# Designing a minibinder against a bacterial glutathione peroxidase

The target is a bacterial glutathione peroxidase, from a family of enzymes that reduce peroxides. Its site combines helices and loops, with exposed aromatic rings, a proline and several charged side chains.

Target sequence: MRSMFLLSAMAYLGTGLSAAASIHDFTVTSIQGKLAPLSEYQGKVVLVVNVASKCGFTPQYKGLEALYRKYQDQGFVVLGFPANNFKSQEPGTNEEIQAFCTRTYDVTFPMFSKISVVGEDKAPLYQYLTQTGGEIPWNFTKFLADRDGKVIARFGSKTTPDSPEVISAIEKALAH

Starting minibinder, 63 residues: MKTEAEVKKQYEKIYSKVVDEDTKEFIKESYNMYMESGNFNDEIYDLFFDYLDQLAKEDAARR

This is the structural model for those sequences.
């Protein structure tokens, strides 16, 4: 009894580390404060982006919104995750961040509550996303997940949303 | 650490190479946000100006 229980507990812990095979395994919090299971995006191609309001890359919001509008009817979505990890460039409240994105860049894609994306307090979603390529280096790092929630590409901060490699990856993922 | 004057000088050099008006406006907006950030350490400076340089090269290639 005791040995069987301990083995079950150890197997469970092991499977927990390797069982996260998809972004769909995670629940996050919307920028409005509501729980948002990412399993709601099953069947959609997803671009996950850490964002900030006070960064030289912040105008990429414009290209991200354009991507979303262009491909949303084909099952594409952008998920924006505010993060203050990089030189405190996202200091505002979730309410202030949402107002900024809407007013300045007309963002209509889903935005989420501010999280940590590097270091010891890194959110579980970003622990998963960075398993393979290591820690992200800066704001506006992009992860593309296919319709099954599997991460299929990673793009750095300087890769614009409208770049040929991003467009090609999205269109390829949408074709499946 | 770069000074604001050094940052502006590099920006003007890149900006002068760009022809497309939408690209010029985007680069100018990006530069203004970078200046407002105040984060001019060498690593971030290099990352940002590699980015602007890439945008300028893409502008030239579209012609």
């Amino acid at each position: 009894m005791r040995s069987m229980f301990l083995l079950s507990a150890m197997a469970y812990l092991g499977t927990g580390l390797s069982a996260a095979a998809s972004i769909h395994d995670f629940t996050v919090t919307s920028i409005q404060g509501k729980l948002a299971p990412l399993s709601e995006y099953q069947g959609k191609v997803v671009l996950v982006v850490n964002v900030a309001s006070k960064c030289g890359f912040t105008p990429q919001y414009k290209g991200l919104e354009a991507l979303y509008r262009k491909y949303q009817d084909q099952g594409f979505v952008v998920l924006g995750f505010p993060a203050n990890n990089f030189k405190s460039q996202e200091p505002g409240t979730n309410e202030e961040i949402q107002a900024f994105c809407t007013r300045t860049y007309d963002v209509t894609f889903p935005m989420f509550s501010k999280i940590s994306v590097v270091g010891e307090d890194k959110a579980p979603l970003y622990q998963y996303l960075t398993q393979t390529g290591g820690e992200i280096p800066w704001n506006f790092t992009k992860f593309l997940a296919d319709r099954d929630g599997k991460v299929i590409a990673r793009f750095g901060s300087k890769t614009t949303p409208d770049s040929p490699e991003v467009i090609s990856a999205i269109e390829k993922a949408l074709a499946h | 650490m770069k000074t604001e004057a050094e940052v502006k000088k590099q920006y003007e050099k890149i900006y002068s190479k760009v022809v497309d008006e939408d690209t010029k406006e985007f680069i100018k907006e990006s530069y203004n946000m970078y200046m407002e950030s105040g984060n001019f350490n060498d690593e971030i400076y290099d990352l940002f100006f590699d980015y602007l340089d890439q945008l300028a090269k893409e502008d030239a290639a579209r012609r």

Binder residues F26, E29 and M33, on helix 2, gather around target P59. On binder helix 3, I44, L47, F48 and Y51 cover a patch that includes target G56, F57 and W138. All structures and binding changes here are computed predictions, not measurements. Each mutant is compared with the parent sequence, meaning the best design so far, and mutations are always in the binder.

1. What does F26W+E29F+I44L do? It is predicted to diminish binding sharply. In the parent sequence, F26 and E29 rest on target P59, E29 hydrogen-bonds to target Y105, and I44 meets target W138. Phenylalanine cannot make that hydrogen bond, which may contribute, but the mutant has no reliable bound structure to inspect.

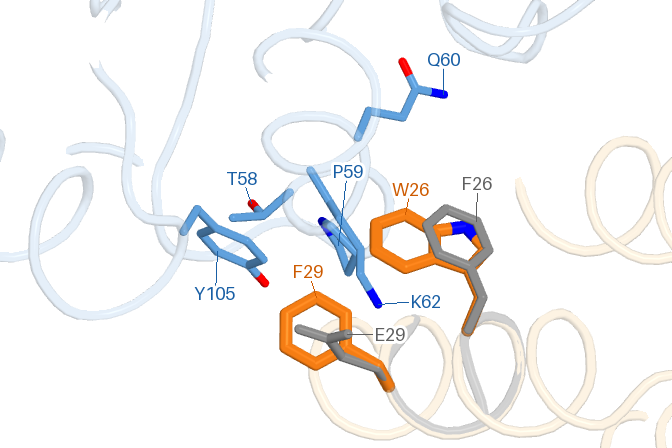
F26W+E29F overlaid on the parent's pose near target P59, K62 and Y105, with old side chains gray, new ones orange and target residues blue. These views use one predicted model apiece and draw its polar contacts as dashes; the text goes by what most predictions agree on, which may be fewer bonds.

2. How does S37G+N39D+L47M+F48H fare? Predicted binding is greatly diminished, and the binder's placement becomes uncertain. L47 originally lies against target F57 and W138, and F48 against target G56. A more polar histidine may cover glycine's exposed backbone less well, though the mutations in helix 2 and the following loop could also matter.

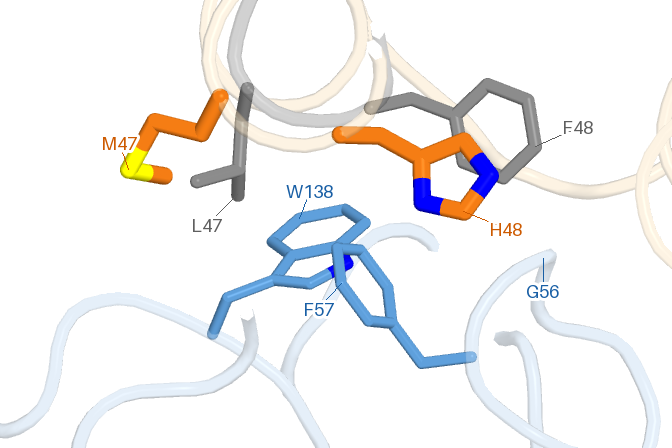
L47M+F48H on the parent's pose, beside target G56, F57 and W138.

3. What about E29Q+Y34F+N41L+Q54I? These mutations are predicted to diminish binding severely, leaving no dependable pose. Y34 and N41 only graze the target, whereas Q54 on helix 3 hydrogen-bonds to the backbone of target K158. Isoleucine's side chain cannot do that, and E29Q removes a charge, so there are several suspects.

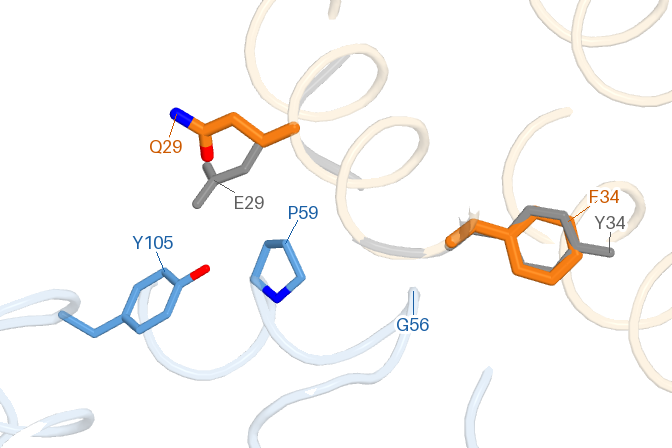
E29Q+Y34F on the parent's pose, with target G56, P59 and Y105.

4. What happens with Y51S alone? Modelled binding is much diminished, with no convincing placement. Y51 lies against target F57, K158 and T160 and hydrogen-bonds to target Q60. Serine keeps a hydroxyl but has neither the ring nor the reach, suggesting that this tyrosine anchors helix 3.

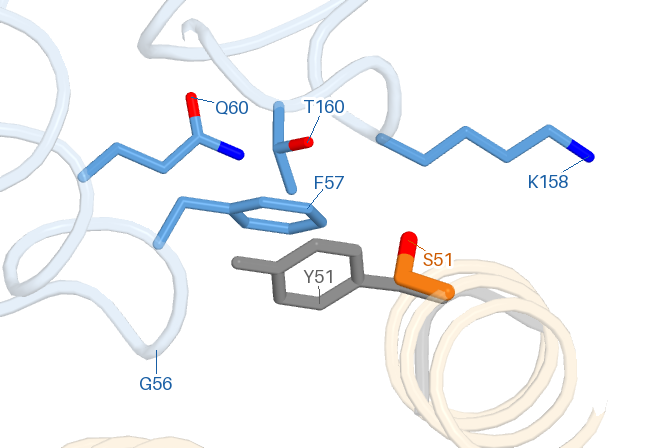
Y51S on the parent's pose, among target F57, Q60, K158 and T160.

5. How does S30D+N39W+N41K+Y51W compare? It is expected to diminish binding greatly, and its pose is unresolved. Tryptophan lacks the hydroxyl that Y51 offers target Q60. S30D also puts a charge near target G56 and P59, while N41K brings a like charge toward target K87. Any of these could be costly.

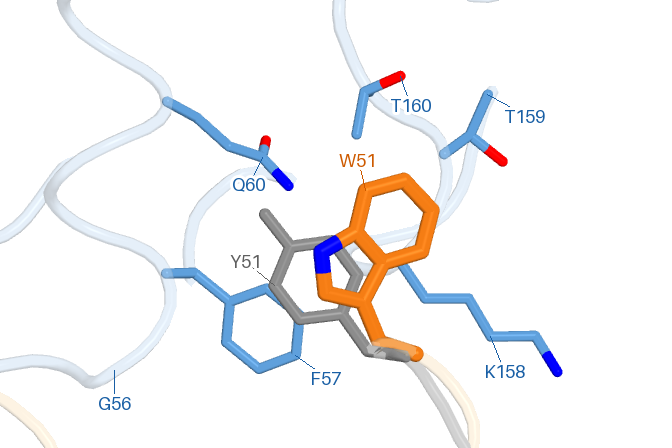
Y51W on the parent's pose, near target F57, Q60 and K158.

6. What follows from F26I+E29D+S30H+F48R? Predicted binding diminishes steeply. The mutant gives up the rings covering target P59 and G56 and shortens the acid that reaches target Y105. Poorer packing is plausible, although no trustworthy structure emerges to show it.

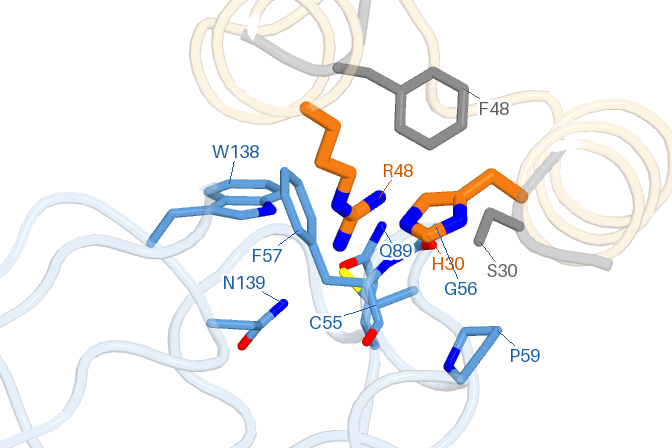
F48R+S30H on the parent's pose, near target G56, F57, P59 and W138.

7. Does D50N change anything? It is predicted to diminish binding, though less drastically than the earlier mutants. D50 on helix 3 only brushes target K158, so direct contact hardly explains why the pose becomes uncertain. Neutral asparagine may forfeit a longer-range attraction to that lysine.

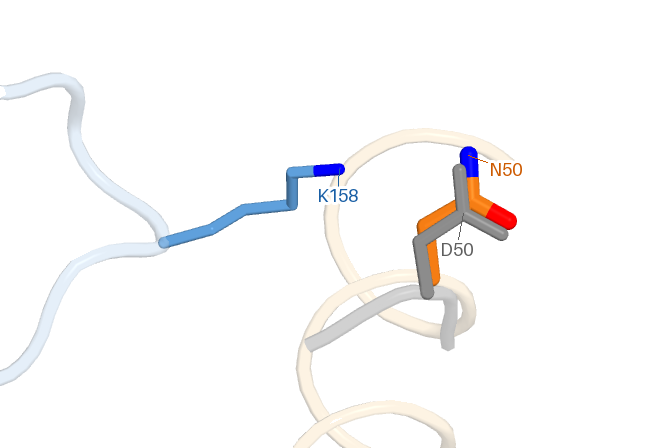
D50N beside target K158.

8. What does M33S do? It is predicted to boost binding greatly. Methionine on helix 2 touches target T58 and P59; serine keeps only P59, while binder I44 gains contact with target K87. The smaller side chain may let the binder settle more comfortably onto the site. This mutant becomes the parent sequence.

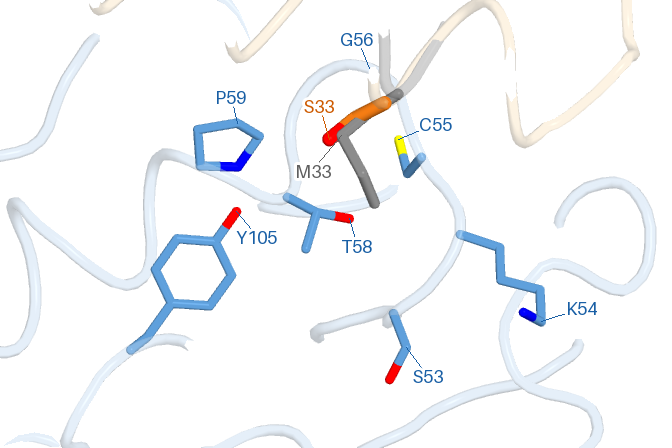
M33S with target G56, T58, P59 and Y105.

9. How does N39E+D50E+K57E+E58R fare? The combination boosts predicted binding. E39 in the loop now leans on target K87, and E50 retains the salt bridge that D50 makes with target K158 in the current parent sequence. On helix 3, R58 adds a hydrogen bond to target T160 and a salt bridge to target D162, where E58 had no lasting contact. Binder position 57 still has no steady partner, and I44 loses target K87. R58 is an appealing explanation, but it is not tested alone. All four mutations carry forward.

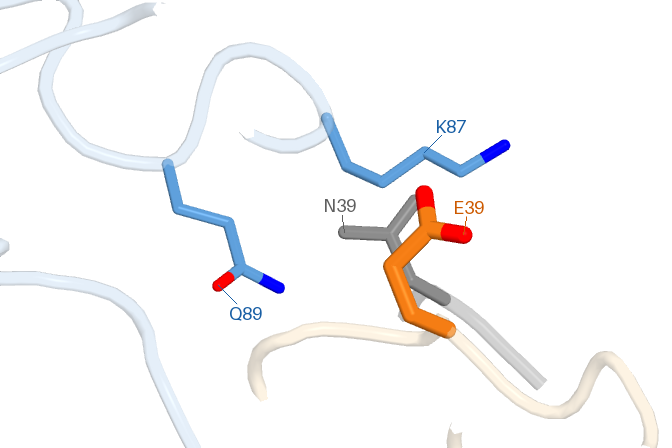
N39E beside target K87 and Q89.

10. What comes of E29Y+N41D+I44V? Binding is predicted to diminish markedly, even though most contacts survive. Y29 still touches target P59 and hydrogen-bonds to target Y105, V44 stays on target W138, and D41 gains a salt bridge with target K87. However, the bridge that E29 now makes with target K62 disappears. That loss, or valine's smaller surface, may outweigh the gain.

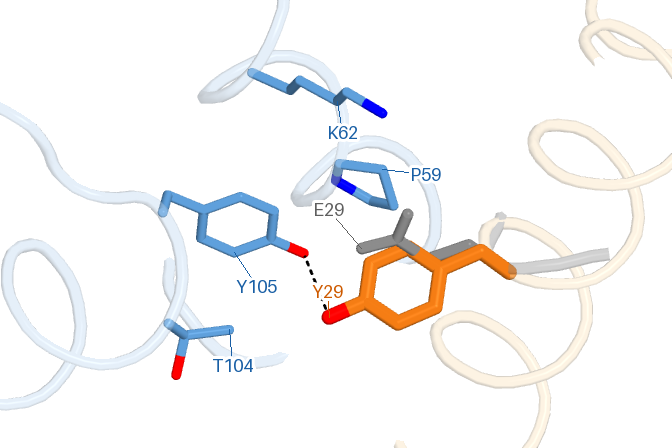
E29Y among target P59, K62, T104 and Y105.

11. And F26Y+S33P+L47W+Y51F? This set strongly diminishes computed binding and yields no reliable pose. Proline may distort helix 2, tryptophan may crowd the space beside target F57 and W138, and F51 cannot hydrogen-bond to target Q60. Their effects cannot be separated here.

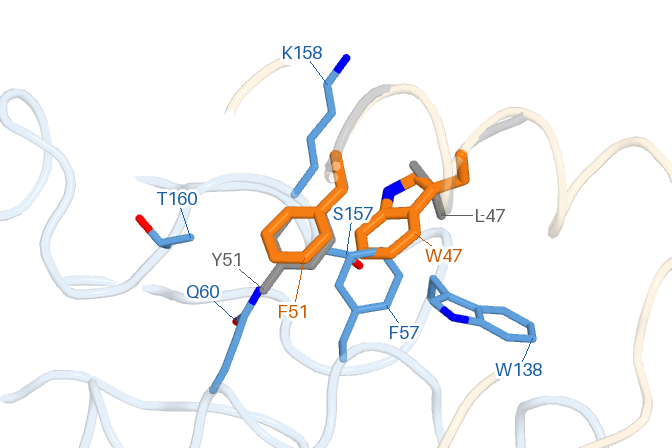
L47W+Y51F on the parent's pose, near target F57, Q60, W138 and K158.

12. What is the effect of L47A+E50Q+R58M? Predicted binding is heavily diminished, and the binder cannot be placed with confidence. Helix 3 loses the charges that pair with target K158 and D162, while alanine trims away leucine's packing surface. The likely trouble is that nothing replaces these interactions.

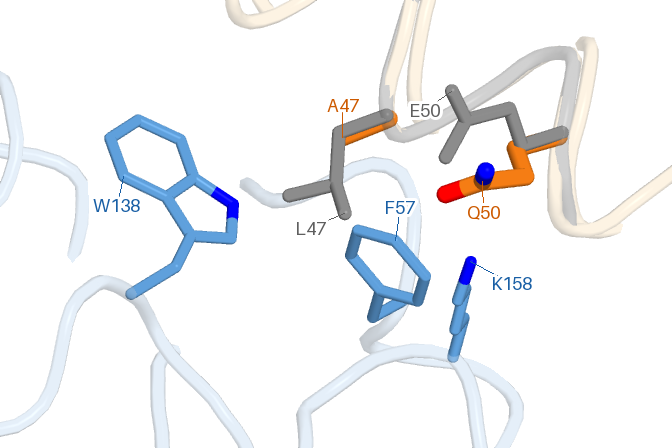
L47A+E50Q on the parent's pose, with target F57, W138 and K158.

13. Where does F26L+E29Y+F48M+R58V lead? It is predicted to diminish binding by a wide margin. The new contacts are uncertain, but tyrosine and valine cannot keep the salt bridges to target K62 and D162. Losing the rings over target P59 and G56 may add to the cost.

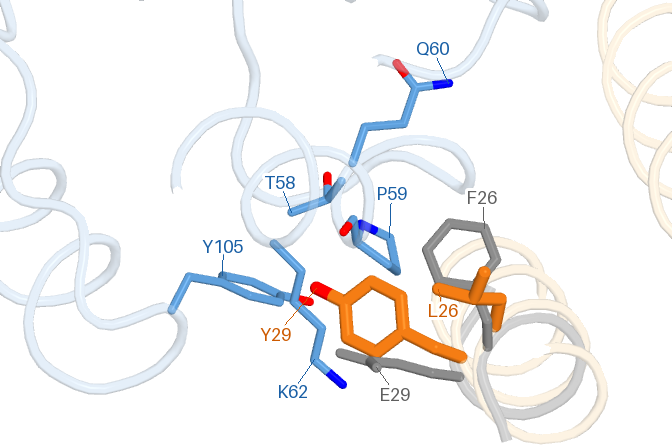
E29Y+F26L on the parent's pose, beside target P59, K62 and Y105.

14. What about L47E+Q54M+D59E? These helix 3 mutations are predicted to boost binding. Position 47 trades packing against target F57, W138 and K158 for a salt bridge with that lysine. M54 loses glutamine's hydrogen bond to the target backbone, E59 has no steady partner, and I44 regains target K87. A second acid near target K158 may more than repay the losses, though no mutant isolates it. All three join the parent sequence.

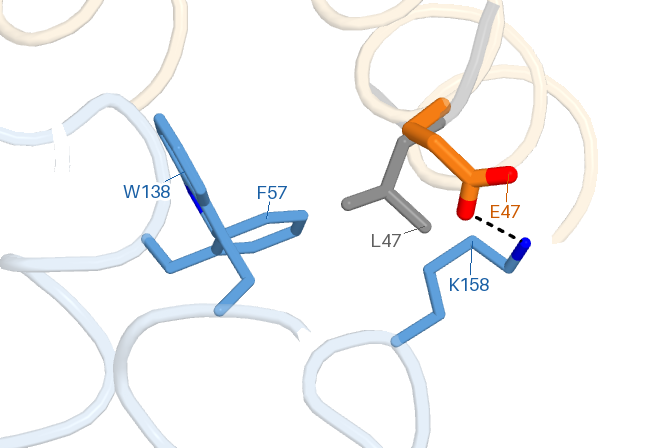
L47E with target F57, W138 and K158.

15. How does I44A+F48W+Y51W compare? Expected binding diminishes sharply, with no credible pose. Alanine probably cannot span target K87 and W138 as I44 does. The two tryptophans may also fit poorly around target G56, F57 and Q60, where binder F48 and Y51 sit.

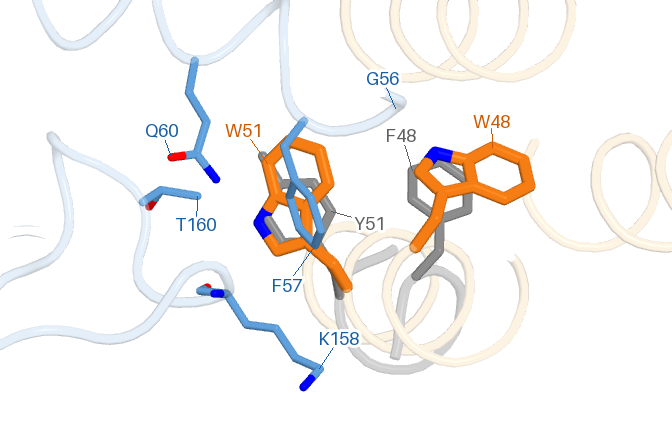
Y51W+F48W near target G56, F57, Q60, K158 and T160.

16. What does E29V+S33K+E39Q+E47R do? It is predicted to diminish binding drastically, and the complex is poorly defined. Three acids that face target K62, K87 and K158 vanish, the last replaced by a potentially repulsive arginine. Lysine also returns a long side chain to position 33, where shortening appeared to help.

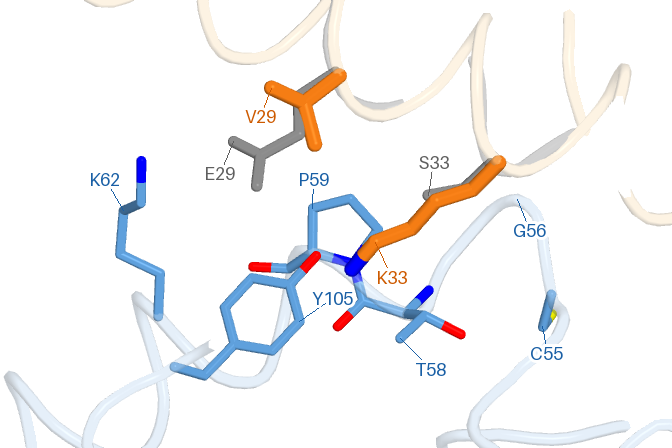
S33K+E29V on the parent's pose, near target T58, P59, K62 and Y105.

17. What happens with E29V+E50R+Y51F? Modelled binding is greatly diminished, again without a dependable placement. Valine cannot keep E29's polar links to target K62 and Y105, arginine reverses a charge facing target K158, and phenylalanine drops the hydroxyl that meets target Q60. Each could contribute, and the parent sequence stays.

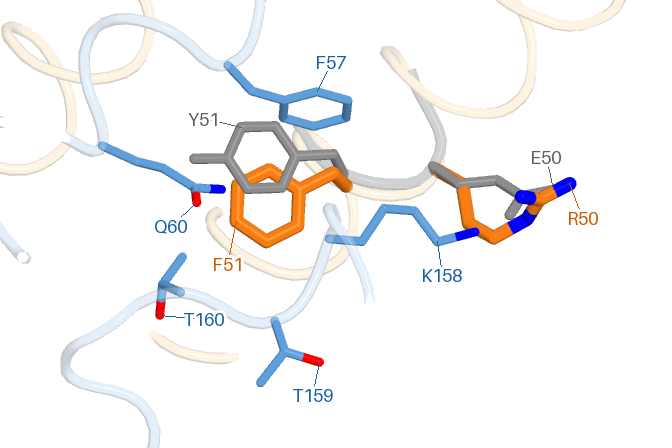
Y51F+E50R on the parent's pose, beside target F57, Q60, K158 and T160.

The best design overall is mutant 14, which carries M33S+N39E+L47E+D50E+Q54M+K57E+E58R+D59E. Its interface is confidently modelled, and it is predicted to bind far better than the starting design.

Final sequence: MKTEAEVKKQYEKIYSKVVDEDTKEFIKESYNSYMESGEFNDEIYDEFFEYLDMLAEREAARR

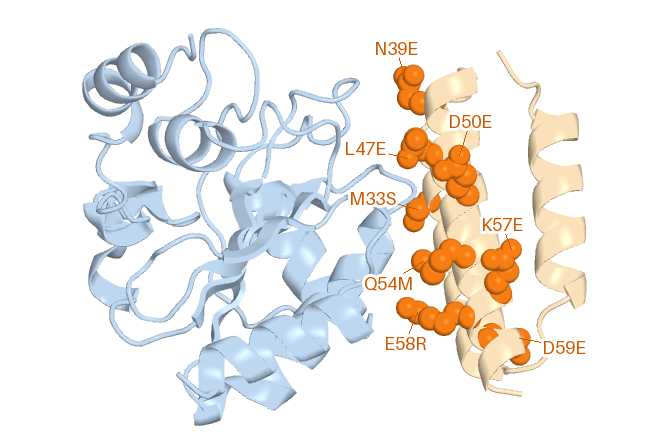
The final complex, with the target pale blue, the binder pale orange and side chains that differ from the start as orange spheres.

The predictions favor a binder with a compact hydrophobic center. F26 covers target P59, F48 covers target G56, and I44 spans target K87 and W138. Y51 supplies both a ring against target F57 and a hydrogen bond to target Q60. Single mutations give the clearest support to tyrosine at 51, a small serine at 33 and an acid at 50; the other preferences are inferred from contacts and combined mutations.

Around that center, the predictions favor complementary charges: E29 for target K62, with a hydrogen bond to target Y105; E47 and E50 for target K158; and R58 for target D162. E39 rests against target K87, and position 47 need not be hydrophobic. The predictions argue against neutralizing or reversing these charges, placing a long side chain or proline at 33, shrinking I44, or replacing the binder's central aromatic residues, even with larger rings.